Side-chain substitutions in a minibinder for an enterochelin esterase domain

The target was the enterochelin esterase N-terminal domain-containing protein from Enterobacteriaceae.

Target sequence: MLNMQQHPSAIASLRNQLAAGHIANLTDFWREAESLNVPLVTPVEGAEDEREVTFLWRARHPLQGVYLRLNRVTDKEHVEKGMMSALPETDIWTLTLRLPASYCGSYSLLEIPRHYG

Starting binder sequence: SIFDHLPPVASYVMRLNGDTVTISSPSEIEFEVLSIDDDNGRVRVEFDGRTFEATVPRDDAEFIREYRRNPKPDDNMRAADILAEVIELAEQ

The two are predicted to dock like this:
Amino acid sequence: MLNMQQHPSAIASLRNQLAAGHIANLTDFWREAESLNVPLVTPVEGAEDEREVTFLWRARHPLQGVYLRLNRVTDKEHVEKGMMSALPETDIWTLTLRLPASYCGSYSLLEIPRHYG
Amino acid sequence: SIFDHLPPVASYVMRLNGDTVTISSPSEIEFEVLSIDDDNGRVRVEFDGRTFEATVPRDDAEFIREYRRNPKPDDNMRAADILAEVIELAEQ
């Protein structure tokens, strides 16, 4: 079991880069992201019982999509909520979900390969 | 759906506790089942030095009873999901 306390300013820096859609140095981005406990957890202003949770996936080859299957959140009839977004011109796939601050559950990453017929 | 038949490339169990996040592999997470009441769907579990108890569907409680008696690797993810839900429900 791995227990990690995340640094708020480092998380904010990564979140800002993702939101801006501009990653100045991809190697530095992944070094920092991998040194933190991924997913990234940030507070929701005005909602102490919730957190924004940002998931990252590093593509090693071209993908059609990445599906984050998060138990009770993006499974079954809610699959679309788990479809991650690719950041253009990078190998970054990302998804931010608002979850209860006490969420406990499994998740899986499924790579959707590119198929040409 | 097609996603039911795609093998995942990574699987984890995640627990949030405010700003703290814990990530474990399903085979390495250590839930200890303390008691099961199948008739009422009550499951009591120890995790991280704390005790949690909640009501889950009877089928889930029965699954945990059988899993506890005869643990199989193919069942690890489902067992982890049920026990993680006990923890989440108990903290509501």

Nothing was measured in a laboratory: the structures were predicted, and each outcome was judged by a computed rating of the interface.

The first variant of the starting binder had glutamine in place of Ala10 and leucine in place of Glu88. Its predicted affinity was lower. Gln10, in the first strand, kept alanine's contacts with the target's Trp57 and Leu109. Leu88, in the second helix, lay against the target's Arg72 but could not form glutamate's salt bridge, and it lost contact with Tyr103. The binder's Glu85 took over the salt bridge, and neither substitution could be blamed alone.

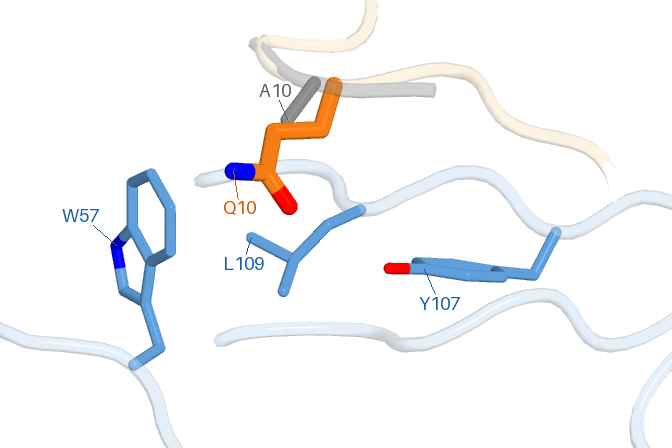
Glutamine (orange) in place of Ala10 (gray), with the target's Trp57, Tyr107 and Leu109 in blue. Dashes in these pictures mark polar contacts in a single prediction; the discussion ignores those that don't recur across predictions.

Aspartate in place of Gly18, together with serine in place of Phe47, left predicted affinity essentially unchanged. In its loop, Asp18 exchanged glycine's backbone hydrogen bond to the target's Arg51 for a salt bridge and stayed bonded to Ala101. Position 47, in the fourth strand, had no lasting contact with the target in either form. The starting design remained the template.

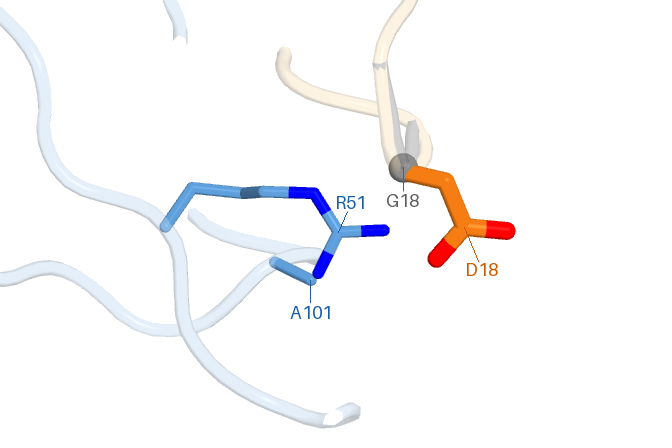
Aspartate in place of Gly18, with the target's Arg51 and Ala101.

With serine in place of Pro8 and asparagine in place of Arg15, predicted affinity decreased. Proline, just before the first strand, had rested on the target's Ser108 and Leu110, whereas serine reached only Leu110. Asn15 touched the target's Cys104 as arginine had. Losing the rigid proline ring may have loosened the loop, although the two substitutions were not separated.

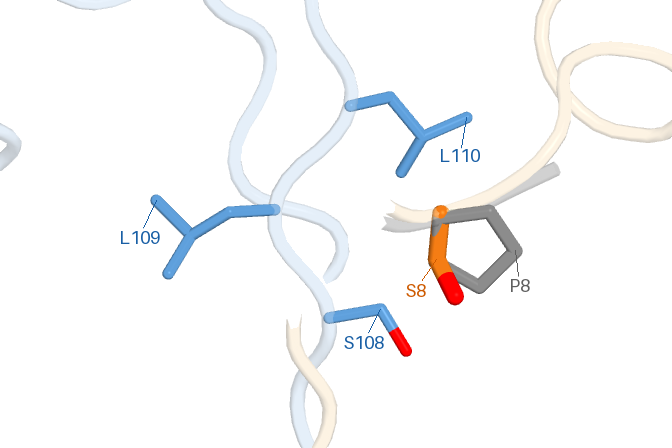
Serine in place of Pro8, with the target's Ser108, Leu109 and Leu110.

A variant with leucine in place of Phe3 and glutamine in place of Glu85 scored about level with the template. Phe3, in the N-terminal loop, had covered a hydrophobic patch formed by the target's Tyr67, Val79, Leu110 and Ile112. Leucine reached only Tyr67 and Ile112, but new contacts from the binder's Ile2 and Leu6 may have compensated. Gln85 still lay against the target's Arg72. The template was retained.

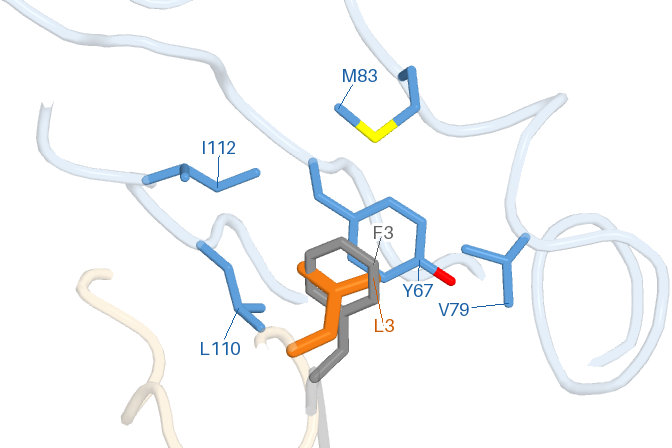
Leucine in place of Phe3, with the target's Tyr67, Val79, Met83, Leu110 and Ile112.

Isoleucine in place of Tyr12 and phenylalanine in place of Glu85 gave a higher predicted affinity. Ile12 preserved both the backbone hydrogen bond and the packing with the target's Tyr107. Phe85, like glutamate, lay against the target's Arg72, and an aromatic ring can pair favorably with the flat, positively charged end of arginine. This was a plausible source of the gain, though the variant did not isolate it. Both substitutions entered the template.

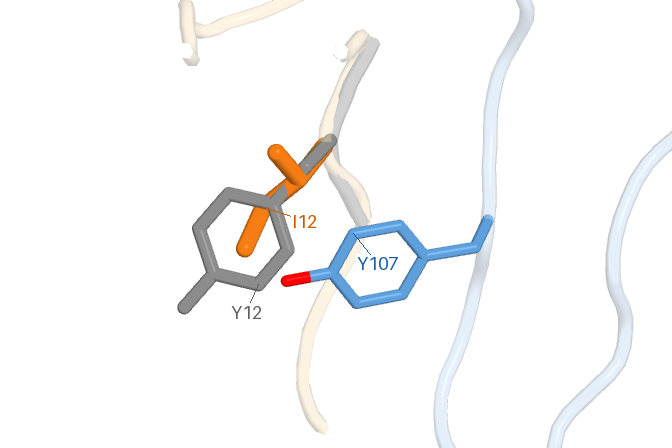
Isoleucine in place of Tyr12, with the target's Tyr107.

The next variant carried phenylalanine in place of both Val9 and Met14, and it was inferior by the score. Phe14 kept methionine's contacts with the target's Pro39, Phe55, Tyr103 and Tyr107. Phe9, however, lost valine's packing against the target's Trp57 and Glu111, while the binder's Ala10 and Ser11 lost their hydrogen bonds to the target. The added bulk seemed to disturb the pairing of the first strand with the target.

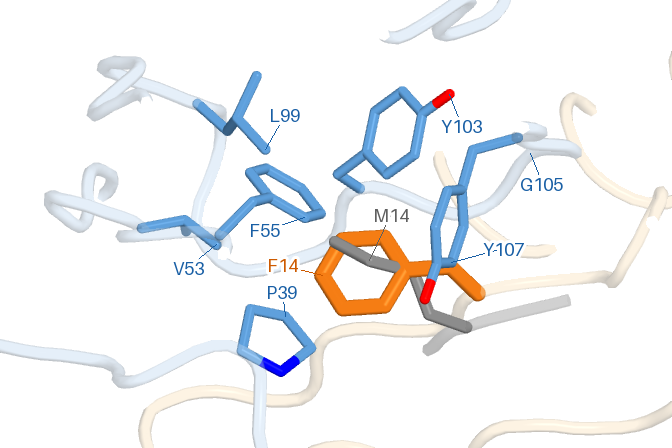
Phenylalanine in place of Met14, with the target's Pro39, Val53, Phe55, Leu99, Tyr103, Gly105 and Tyr107.

Predicted affinity increased with threonine in place of Ser11. Both side chains formed a hydrogen bond to the target's Ser108, and no new contact appeared to explain the gain. Threonine branches at its beta carbon and favors an extended backbone, so it may have steadied the strand while keeping the hydroxyl group. Thr11 was carried forward.

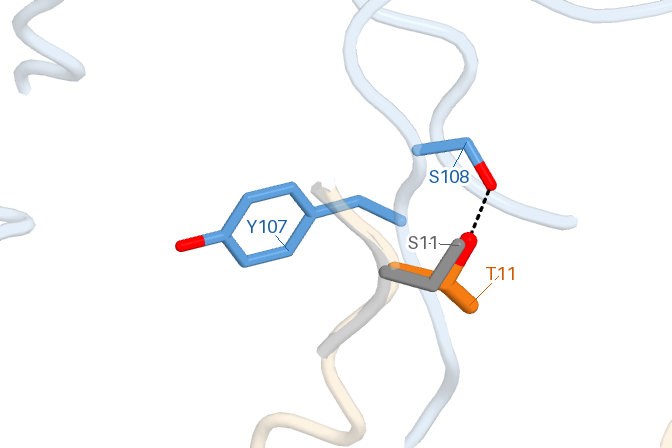
Threonine in place of Ser11, with the target's Tyr107 and Ser108.

Methionine in place of Leu16 lowered the predicted affinity. Leucine, late in the first strand, had packed against the target's Tyr103 and formed a backbone hydrogen bond with it. Methionine kept both interactions and also reached the target's Arg51, Val53, Leu99 and Ala101. The wider contact brought no benefit and did not account for the decrease.

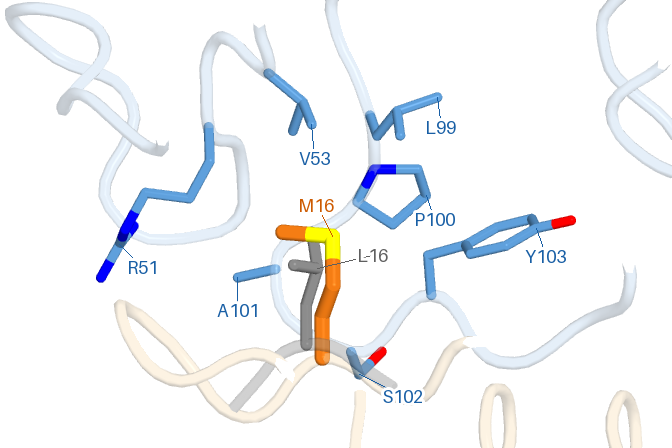
Methionine in place of Leu16, with the target's Arg51, Val53 and Leu99 through Tyr103.

Predicted affinity was much lower with tyrosine in place of Val9 and asparagine in place of Asp81. Tyr9 no longer packed against the target's Leu109 or Glu111, and the binder's Thr11 lost its hydrogen bond. In the second helix, Asp81 had bonded to both the side chain and the backbone of the target's Ser106, but asparagine kept only the side-chain bond. Either loss could have contributed.

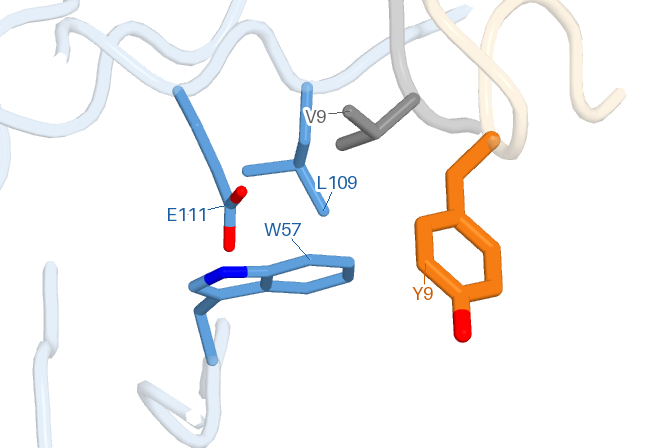
Tyrosine in place of Val9, with the target's Trp57, Leu109 and Glu111.

Serine in place of Phe3 made the design far inferior by the score. In this template, phenylalanine had touched the target's Tyr67, Val79, Met83 and Ile112, whereas the small, polar serine made no persistent contact. The binder's Pro8, Ala10 and Thr11 also lost interactions, suggesting that a hydrophobic anchor at position 3 helped to hold the following strand in place.

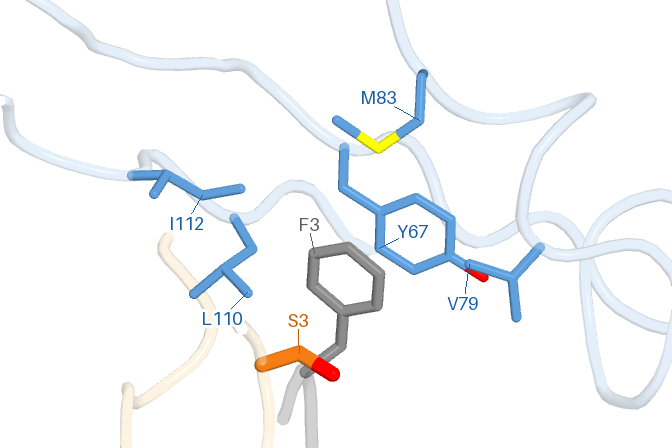
Serine in place of Phe3, with the target's Tyr67, Val79, Met83, Leu110 and Ile112.

With tryptophan in place of Met14, predicted affinity decreased sharply. The large ring kept methionine's partners and added the target's Val53, Leu70, Leu99 and Ser106. However, the binder's Val21 came away from the target's Pro39 and Val41, and Asp81 lost its bond to the backbone of the target's Ser106. Tryptophan probably overfilled a pocket that suited the slender, flexible methionine.

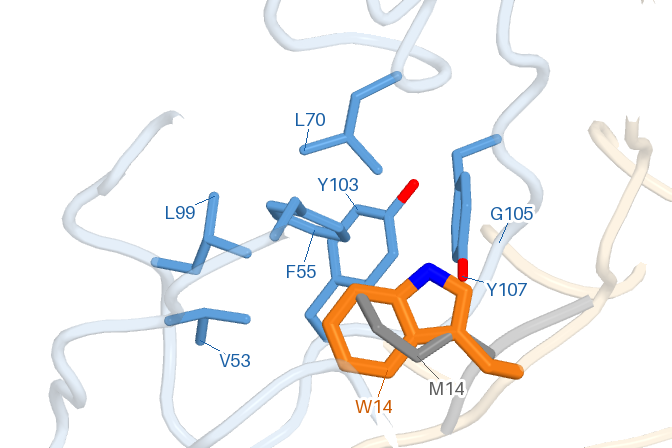
Tryptophan in place of Met14, with the target's Val53, Phe55, Leu70, Leu99, Tyr103, Gly105 and Tyr107.

Leucine in place of Val9 gave a much lower predicted affinity. It still touched the target's Trp57 and Leu109 but not Glu111, and the binder's Ala10 and Thr11 lost their hydrogen bonds to the target. Similar losses had accompanied phenylalanine and tyrosine here, but this substitution stood alone. The site appeared to need valine's compact, beta-branched shape as well as its hydrophobicity.

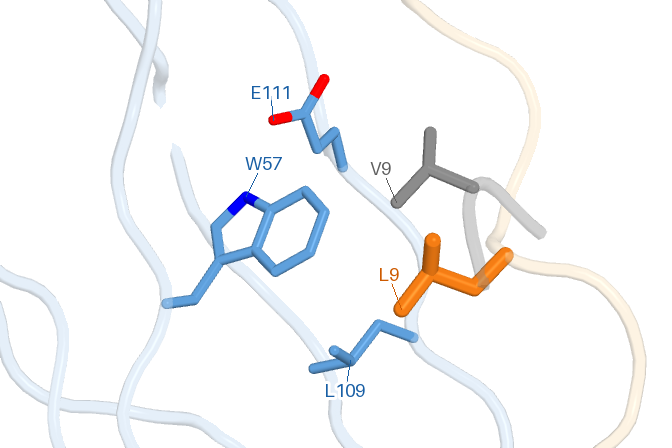
Leucine in place of Val9, with the target's Trp57, Leu109 and Glu111.

The variant with aspartate in place of Glu91 was far inferior by the score. Both residues, near the end of the second helix, only grazed the target's Ser102. Aspartate is less favorable in helices than glutamate, but the contacts offered no explanation for so large an effect.

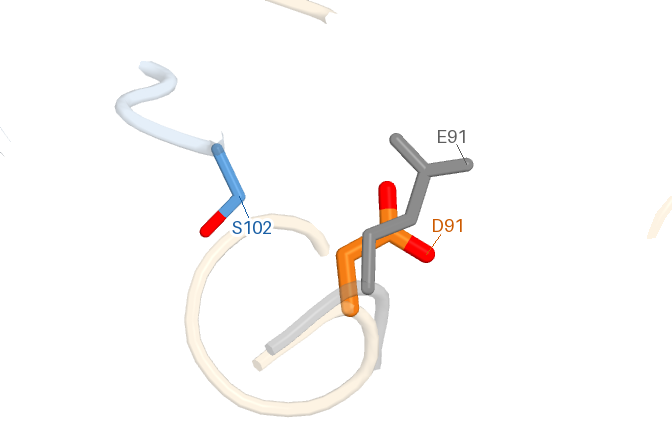
Aspartate in place of Glu91, with the target's Ser102.

Predicted affinity decreased with tyrosine in place of Leu16. The ring extended to the target's Val41, Arg51, Val53 and Ala101, but the backbone hydrogen bond to Tyr103 disappeared, as did that between the binder's Gly18 and the target's Ala101. The binder's Asp81 also shifted, gaining a salt bridge with the target's Arg69 while losing other contacts. The ring seemed to gain packing at the expense of backbone pairing.

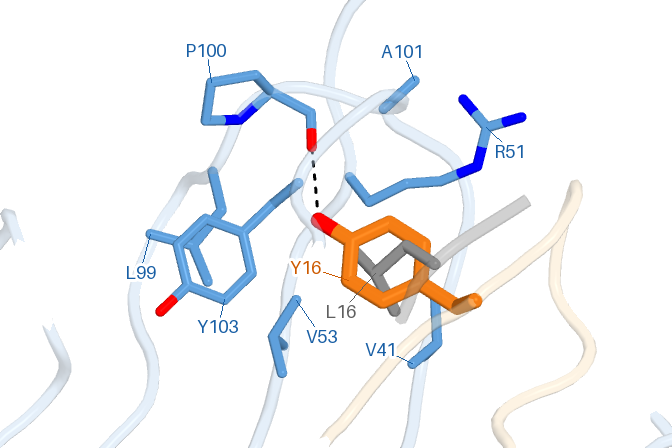
Tyrosine in place of Leu16, with the target's Val41, Arg51, Val53, Leu99, Pro100, Ala101 and Tyr103.

Tyrosine in place of Ile12, a return to the starting residue, was superior by the score. It interacted with the target's Tyr107 as isoleucine had, perhaps with a better fit between two aromatic rings, and the binder's Leu6, Pro8 and Ala10 gained contacts. The result suggested that Phe85 had supplied the earlier gain made alongside Ile12. Tyr12 joined Thr11 and Phe85 in the template.

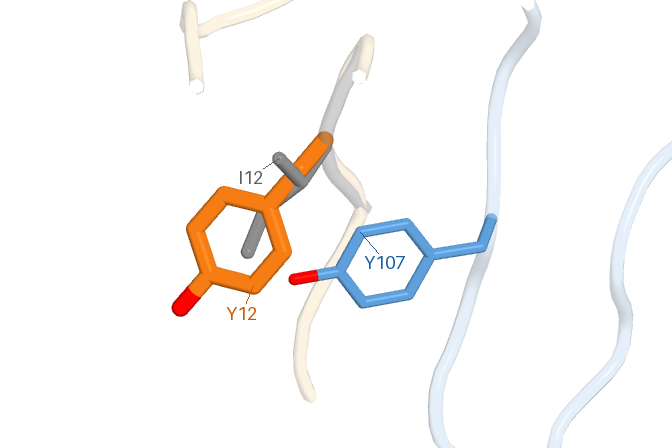
Tyrosine in place of Ile12, with the target's Tyr107.

On this template, methionine in place of Leu16 made no clear difference to predicted affinity. It again added packing against the target's Arg51, Val53, Leu99 and Ala101 while holding on to Tyr103. The extra reach had thus helped in neither background, and leucine stayed.

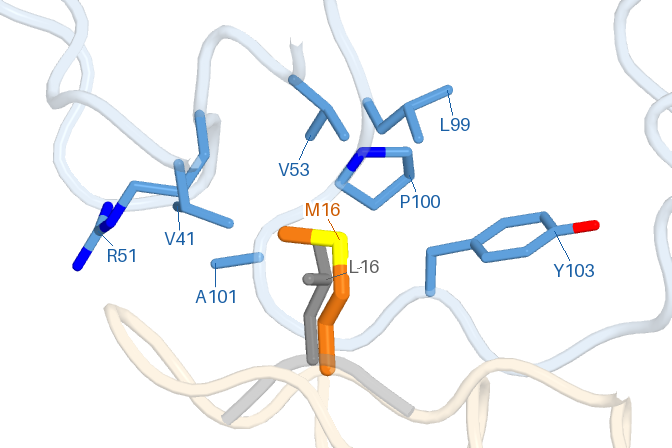
Methionine in place of Leu16, with the target's Val41, Arg51, Val53, Leu99, Pro100, Ala101 and Tyr103.

Lysine in place of Met77 gave a lower predicted affinity. Methionine, in the second helix, had only brushed the target's Ser106, and lysine formed a hydrogen bond to it. Meanwhile, the binder's Glu88 lost its backbone hydrogen bond with the target's Ser102. The new bond may not have repaid the cost of bringing a charge into the interface.

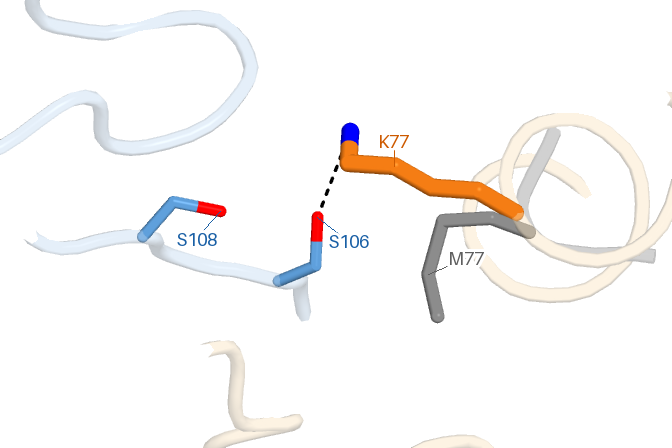
Lysine in place of Met77, with the target's Ser106 and Ser108.

Leucine in place of Phe3, this time alone, left predicted affinity about the same. It touched the target's Tyr67, Val79, Leu110 and Ile112 just as phenylalanine did, although the binder's Pro8 slipped off Leu110. The patch apparently needed a sizable hydrophobic group, but not necessarily a ring. Phe3 was retained.

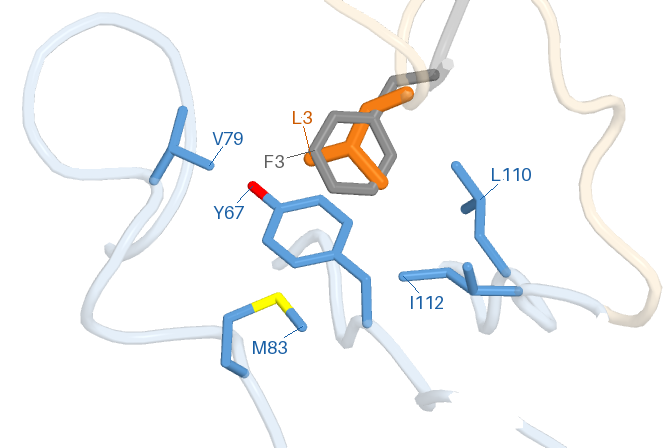
Leucine in place of Phe3, with the target's Tyr67, Val79, Met83, Leu110 and Ile112.

The best design had threonine in place of Ser11 and phenylalanine in place of Glu85. It was far superior to the starting binder by the score, and its interface was predicted with confidence.

Final binder sequence: SIFDHLPPVATYVMRLNGDTVTISSPSEIEFEVLSIDDDNGRVRVEFDGRTFEATVPRDDAEFIREYRRNPKPDDNMRAADILAFVIELAEQ

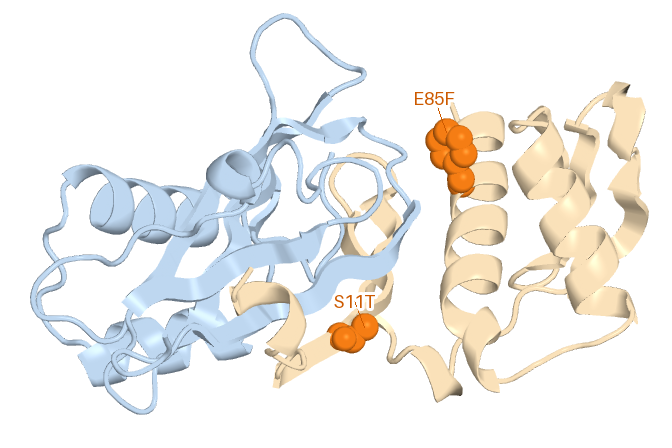
The final complex, with the target in pale blue, the binder in pale orange and the substituted side chains, Thr11 and Phe85, as orange spheres.

The predictions favored a binder whose first strand paired closely with the target's backbone from Tyr103 to Leu109. Along that strand they favored compact valine at position 9, threonine at 11 to bond with the target's Ser108, tyrosine at 12 against its Tyr107, slender methionine at 14 in its hydrophobic pocket, and leucine at 16. Ahead of the strand, position 3 needed phenylalanine or leucine to cover the patch around the target's Tyr67 and Ile112. In the second helix, the preferred design had Asp81 bonded to the target's Ser106, Phe85 against its Arg72 and Glu88 beside its Ser102, although these positions were never varied alone.

The predictions argued against larger side chains at position 9, tryptophan at 14, tyrosine at 16, serine at 3, lysine at 77 and, for unclear reasons, aspartate at 91. On this target they favored side chains that fitted without disturbing the backbone hydrogen bonds over those that merely touched more residues.